# Side-chain requirements of a minibinder for an Amycolatopsis anti-sigma factor antagonist

The target is an anti-sigma factor antagonist from an unclassified Amycolatopsis, possibly a single domain of the full protein. Its binding site combines loops bearing acidic and hydrophobic side chains with adjoining helical surface.

Target sequence: MSSNEPPEPPPLVIPDEQPALQCSVSRRGSAVVVAVADELDLLTVPEFSRTLTAIQAAAAGPVVLDLTAVTFLDSSGINAIVRASRDADDNPTRLRVVADGPTVLKTIQLAGAHELITLVPTVDDALALP

Starting design, a helical minibinder of 86 residues: PKEKIKRIRELNKQIYPTLQRILDVGGEPYADYAQKLHQAYQNGTLTKEKVEELIKKYKAIDEIKPLTYKALKLAEEFEKIKKELQ

Modelled complex:
Amino acid sequence: MSSNEPPEPPPLVIPDEQPALQCSVSRRGSAVVVAVADELDLLTVPEFSRTLTAIQAAAAGPVVLDLTAVTFLDSSGINAIVRASRDADDNPTRLRVVADGPTVLKTIQLAGAHELITLVPTVDDALALP
Amino acid sequence: PKEKIKRIRELNKQIYPTLQRILDVGGEPYADYAQKLHQAYQNGTLTKEKVEELIKKYKAIDEIKPLTYKALKLAEEFEKIKKELQ
Repeated sequence: MSSNEPPEPPPLVIPDEQPALQCSVSRRGSAVVVAVADELDLLTVPEFSRTLTAIQAAAAGPVVLDLTAVTFLDSSGINAIVRASRDADDNPTRLRVVADGPTVLKTIQLAGAHELITLVPTVDDALALP
Repeated sequence: PKEKIKRIRELNKQIYPTLQRILDVGGEPYADYAQKLHQAYQNGTLTKEKVEELIKKYKAIDEIKPLTYKALKLAEEFEKIKKELQ
């Protein structure tokens, strides 16, 4: 593990017209489950970040980010997830990320982000955490 | 600018499977190699010189070298488009 990570370049300016984020929100007990599908990348991250920030601010319990239907994840998506995990200052495990497929897991591996997030293989596993 | 942003998405959709394939073919000995390629892609430092440095340092096998040069070509296109957007 590298202890000297370079700073990330500033993100590109994204035009006003963007593909719609494929996202659904549901409640499971005290948890809010945010399920994302298809692309979580430079074009969908702005809507994703706004949505997740609003959910985290309003949540009374854990937020579960379900990525099992994501088919493409790039560094913009990873950075947004890591920032959302860190922004929960008083409860760093409140955001629970669910991924089980090789595409998403390998992108997390490429970014060196596994240790920066709470990552479990299923929504049921995320809900079972204390 | 819309067309260029869509082209960047298409390049990213090619680079990530390419780097993931390096992980599949190389396994654990190539995890750091793939991470360094990814980091250089993100930072705009994935150049021919960087690729040749990594190939030499890790003694990259014949199966991984074409994937690495594919990543280089994609990075060169990505940087060209980024400069056109500035």

Target residues E39, D41 and D74 supply negative charge beside the hydrophobic L42, L43 and F72, while T103, K106, T107, Q109, L110 and A111 form a helical patch. The binder meets the site mainly through helices 1 and 2, and all mutations are in the binder. Every structure and change in binding described here is computed, and none has been checked by experiment.

## Step 1: P1S/A31T

For binding the target, P1S/A31T is predicted to be beneficial. Position 1, in the terminal loop, makes no lasting contact as proline or serine. Position 31, in helix 2, only grazes target Q109 as either alanine or threonine, so the contacts do not explain the gain. Both mutations are carried forward in the running best.

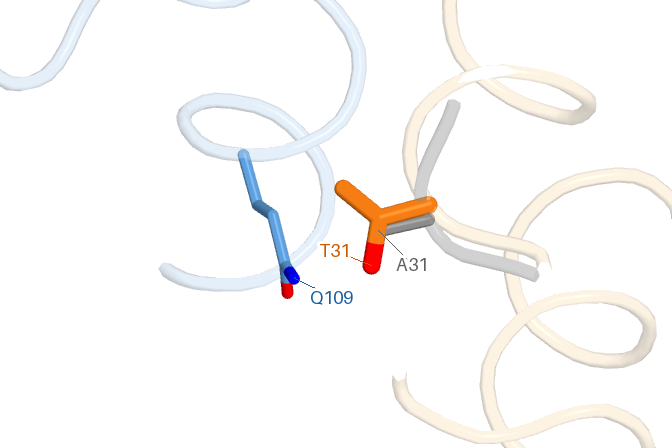
Close-up of A31T near target Q109, with the old side chain gray, the new one orange and target residues blue. Here and below, any dashes link polar atoms that lie close in one sampled model; a bond that most other predictions lack is treated as absent in the text.

## Step 2: K2D/R9M

The K2D/R9M variant is expected to bind far less tightly than the running best. In helix 1, K2 forms a salt bridge with target E17, and R9 forms one with D41 while lying against P19, E39 and L43. The variant cannot be placed reliably on the target, plausibly because positive charge is withdrawn from an acidic surface. It is discarded.

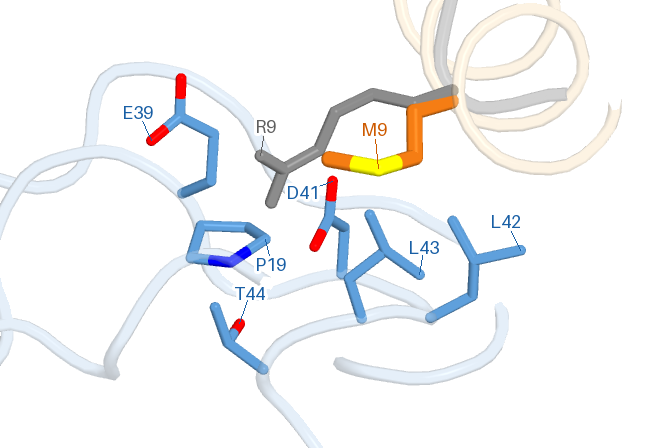
R9M laid onto the earlier design's pose, near target E39, D41 and L43.

## Step 3: N12I/H38L

Variant N12I/H38L gives a large loss in predicted affinity. Binder N12, in helix 1, rests on target F72 and hydrogen-bonds to D74. Binder H38, in helix 2, contacts L110 and A111 and hydrogen-bonds to the L110 backbone. Aliphatic side chains can supply neither bond, which may be why no dependable binding mode emerges. Neither mutation is kept.

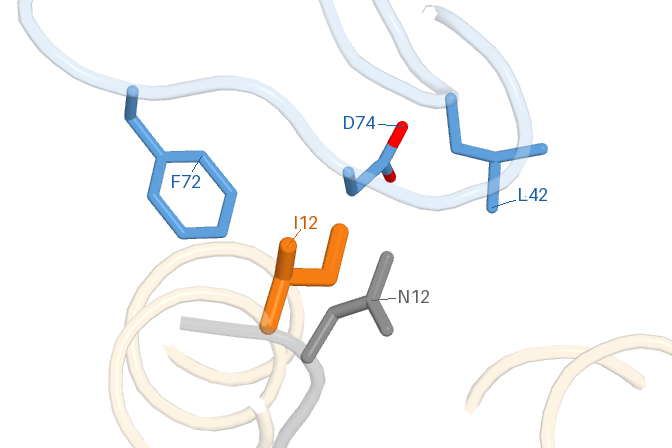
N12I beside target L42, F72 and D74.

## Step 4: K2H/Q35L

K2H/Q35L greatly weakens modelled binding. A largely neutral histidine is a poor substitute for K2 opposite target E17. Leucine might preserve the contact of Q35, in helix 2, with target L110, but cannot reproduce its hydrogen bond to the Q109 backbone. The variant's placement is uncertain, either change could be responsible, and the running best stands.

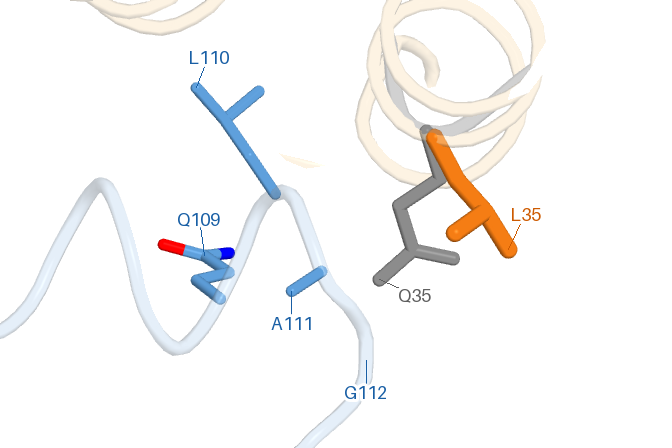
Q35L superimposed on the earlier design's pose, beside target Q109 and L110.

## Step 5: H38E/K56E

As far as predicted binding goes, H38E/K56E is strongly detrimental and is dropped. Binder K56, in helix 3, has no persistent target contact, so suspicion falls on H38E, although it is not isolated. Glutamate would bring negative charge against target L110 and A111 and could not donate a hydrogen bond to the backbone. No reliable complex is obtained.

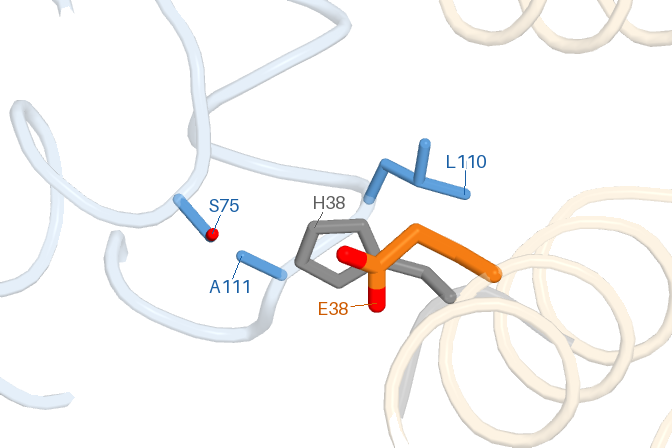
H38E with target S75, L110 and A111.

## Step 6: R9K/Q35E

According to the model, R9K/Q35E should bind much more weakly than the running best, which is retained. Lysine keeps the charge of R9 but lacks the broad guanidinium group that meets target D41. Glutamate keeps the shape of Q35 but lacks its donor for the Q109 backbone. The binding mode is unresolved, suggesting that at least one position needs more than charge or shape alone.

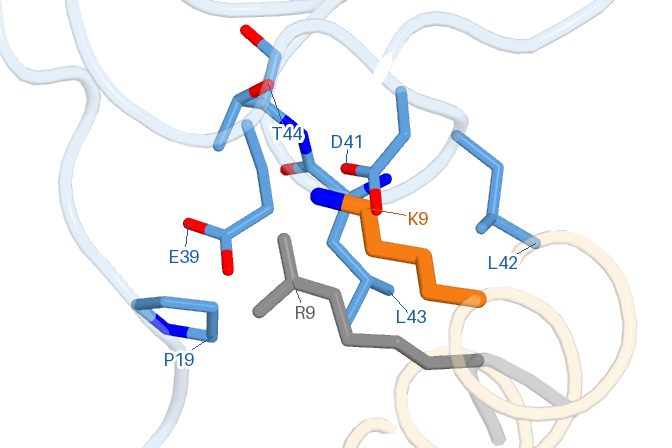
R9K laid onto the earlier design's pose, near target E39, D41 and L43.

## Step 7: D24Q/A34M

Variant D24Q/A34M shows a steep fall in computed affinity. Binder D24, in helix 1, loses the charge behind its salt bridge with target K106. Binder A34, in helix 2, merely brushes L110, and methionine may be too bulky there. Without a trustworthy structure these explanations remain tentative, and the pair is set aside.

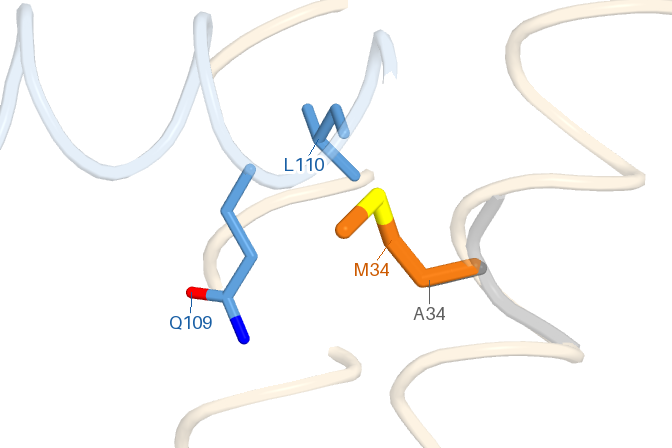
A34M superimposed on the earlier design's pose, near target Q109 and L110.

## Step 8: T31H/Q35L

T31H/Q35L is predicted to weaken binding severely. Histidine puts a ring where T31 lightly touches target Q109, and leucine again removes the side chain that bonds to that residue's backbone. The variant finds no convincing orientation and is not kept. The recurrence of Q35L casts suspicion on it without clearing T31H.

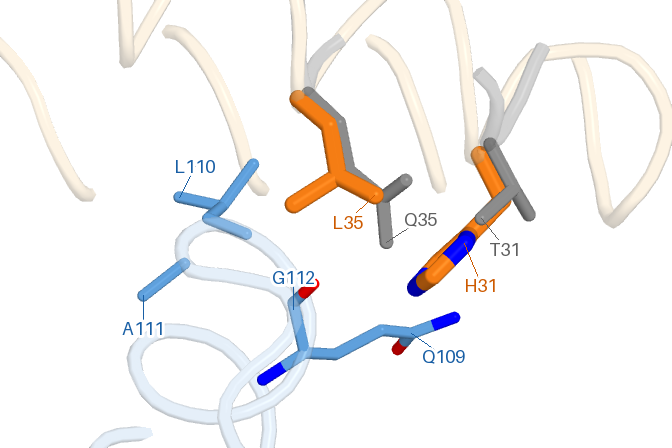
Q35L and T31H laid onto the earlier design's pose, beside target Q109 and L110.

## Step 9: Y16L/D24W

In terms of modelled binding, Y16L/D24W is highly detrimental. Binder Y16, in helix 1, lies against target F72, D74, S75 and T107, hydrogen-bonding to the side chain and backbone of S75. Leucine has neither its reach nor its hydroxyl, and tryptophan at 24 cannot form the K106 salt bridge. Either loss could explain the poorly defined complex, and both mutations are dropped.

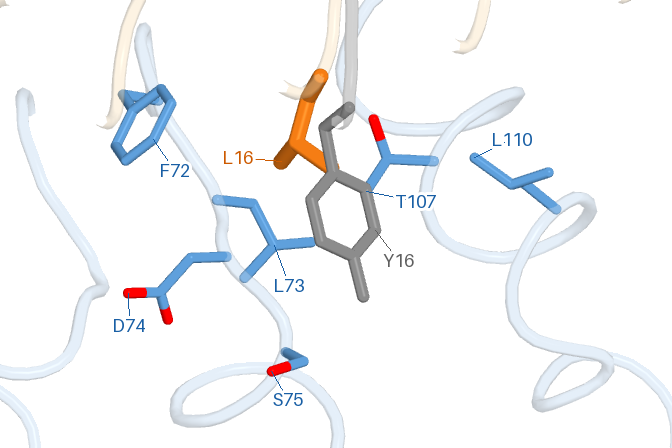
Y16L among target F72, D74, S75 and T107.

## Step 10: L23E/H38F

The L23E/H38F variant is predicted to bind far less tightly than the running best. Binder L23, in helix 1, covers target Q109 and L110, where a carboxylate would probably be costly to bury. Phenylalanine preserves a ring at 38 but lacks the nitrogen that bonds to the L110 backbone. The variant has no reliable placement and is discarded.

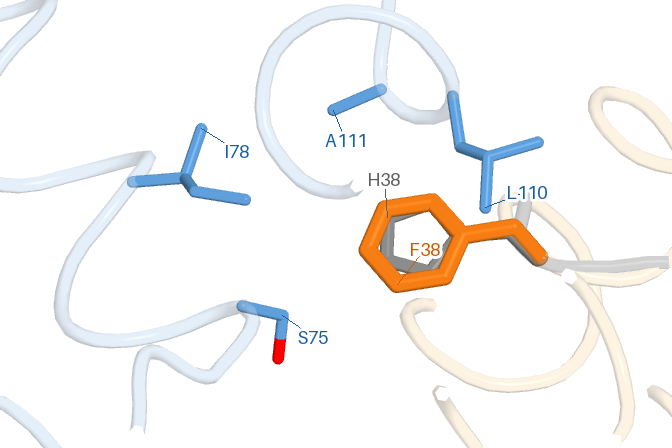
H38F with target S75, I78, L110 and A111.

## Step 11: R9F/Q42H

Variant R9F/Q42H brings a large loss in expected affinity. Phenylalanine cannot replace the salt bridge from R9 to target D41. In helix 2, Q42 touches target S75 and hydrogen-bonds to N79, an arrangement that histidine may not match. The resulting complex is too uncertain to separate these effects, and the running best is unchanged.

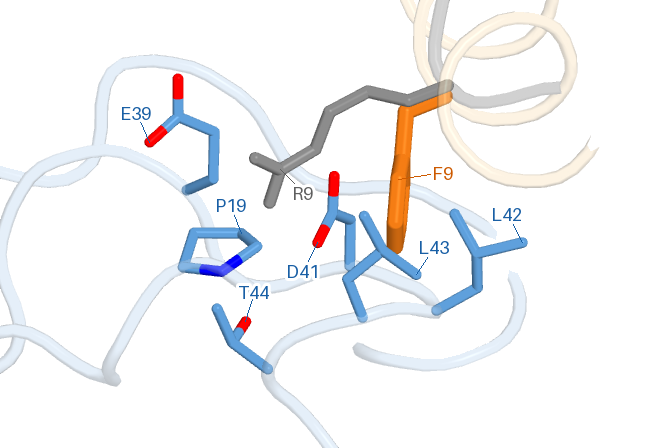
R9F superimposed on the earlier design's pose, near target E39, D41 and L43.

## Step 12: K13R/Q35L

K13R/Q35L sharply weakens predicted binding. Binder K13, in helix 1, lies along target E39 and F72 and forms a salt bridge with E39. Arginine conserves that charge, so the loss of the Q35 hydrogen bond is the likelier cause, though the bulkier arginine may contribute. No credible binding mode is found, and neither mutation is retained.

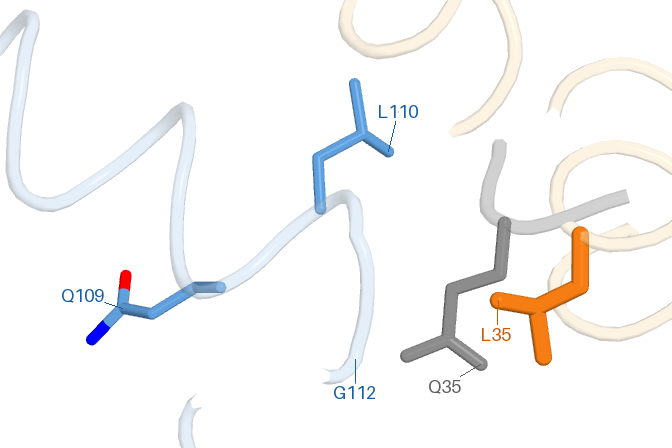
Q35L beside target Q109, L110 and G112.

## Step 13: Q20T/D24N

For binding the target, Q20T/D24N is computed to be detrimental. Binder Q20, in helix 1, touches target K106 and hydrogen-bonds to T107 and the T103 backbone, whereas the shorter threonine keeps only the K106 contact. Asparagine at 24 trades the K106 salt bridge for a hydrogen bond. Poorer polar pairing probably accounts for the loss, and the variant is dropped.

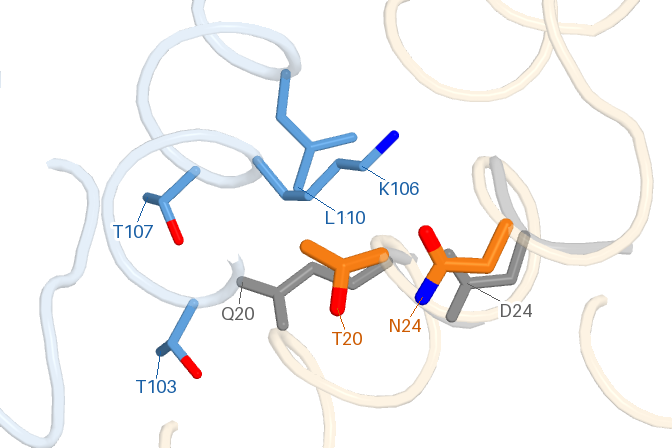
Q20T and D24N facing target T103, K106, T107 and L110.

## Step 14: T31A/H38V

The T31A/H38V variant is expected to bind much less tightly than the running best and is not kept. Alanine at 31 gives up the light contact with target Q109. Valine still touches L110 and A111 but makes no backbone hydrogen bond. Binder L19 and L23 also lose contact with L110, and Q35 loses its bond to Q109. Since T31A merely restores the starting residue, H38V probably drives this wider loosening.

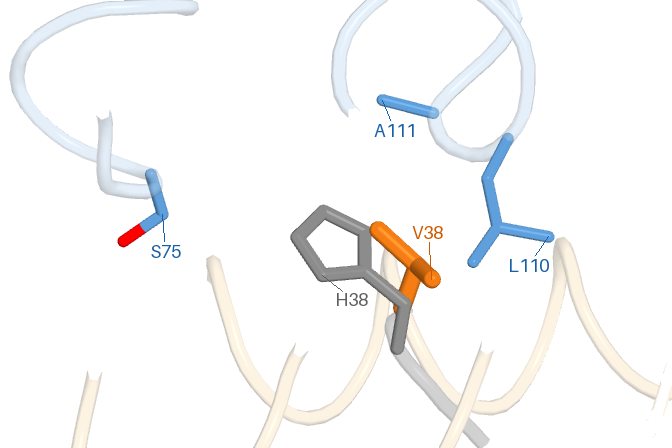
H38V with target S75, L110 and A111.

## Step 15: Q20I/Q35L

Variant Q20I/Q35L gives a large drop in modelled affinity. Isoleucine at 20 rests against target T103 and K106 but forms none of the glutamine's hydrogen bonds. Leucine at 35 loses the backbone bond and only skims Q109 and L110. Hydrophobic contact apparently fails to compensate for the missing polar interactions, and the running best stands.

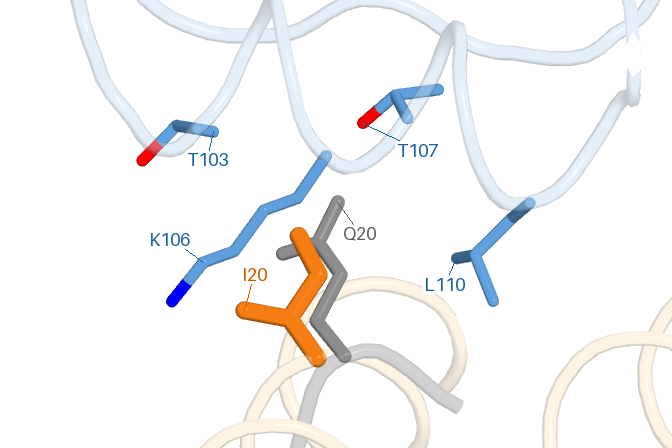
Q20I facing target T103, K106, T107 and L110.

## Step 16: I15V/Q20H

I15V/Q20H strengthens predicted binding. Position 15, in helix 1, has no lasting target contact before or after. Histidine at 20 gives up the bond to the T103 backbone but keeps the one to T107, and lies against T103, K106 and L110. Binder L23 now reaches K106 and T31 hydrogen-bonds to Q109, while Y16 loses some packing against S75. A ring that both packs and hydrogen-bonds plausibly explains the gain, although I15V may contribute. Both mutations are carried forward.

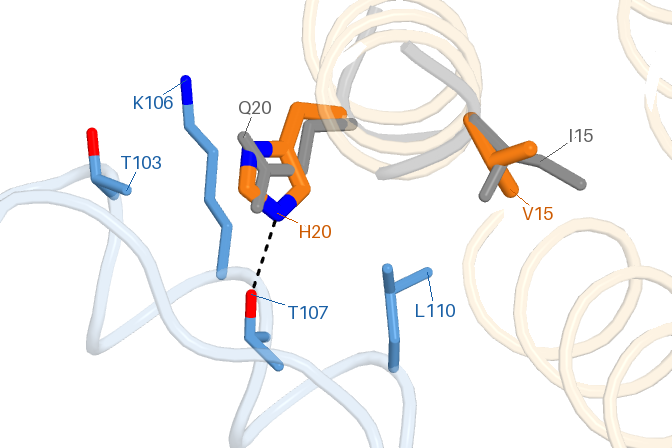
Q20H and I15V, with target T103, K106, T107 and L110.

## The resulting design

The best design overall is P1S/I15V/Q20H/A31T. It is predicted to bind far better than the starting design, and its interface is modelled with confidence.

Final sequence: SKEKIKRIRELNKQVYPTLHRILDVGGEPYTDYAQKLHQAYQNGTLTKEKVEELIKKYKAIDEIKPLTYKALKLAEEFEKIKKELQ

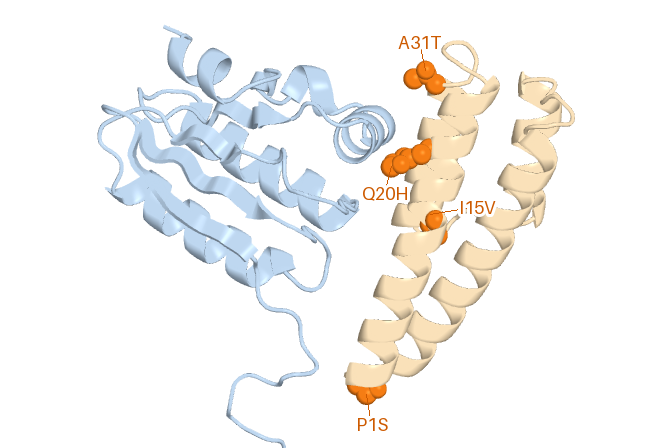
The whole final complex, with the target pale blue, the binder pale orange and side chains that differ from the start as orange spheres.

## What the target wants from a binder

The predictions favor a first helix that matches the target's charges: binder R9 against D41, K13 against E39 and D24 against K106. Between these, they favor N12 bonding to target D74 and Y16 spanning F72 to L110 while bonding to S75. Position 20 appears to need a side chain that hydrogen-bonds to target T107, with histidine in the best design. Hydrophobic binder residues I5 and I8 cover target L43 and L42, and L19 and L23 cover L110.

On helix 2, the favored residues are T31 and Q35, which hydrogen-bond to target Q109, and H38 against L110 and A111. The final model lacks the H38 backbone bond, so histidine's fit may matter as much as its bonding.

The changes to avoid are hydrophobic replacements of polar interface residues, loss of the paired charges, and acidic side chains beside target L110. Because mutations are tested in pairs, these preferences are inferences, best supported at binder positions 9, 35 and 38, where every variant tried is predicted to bind far more weakly.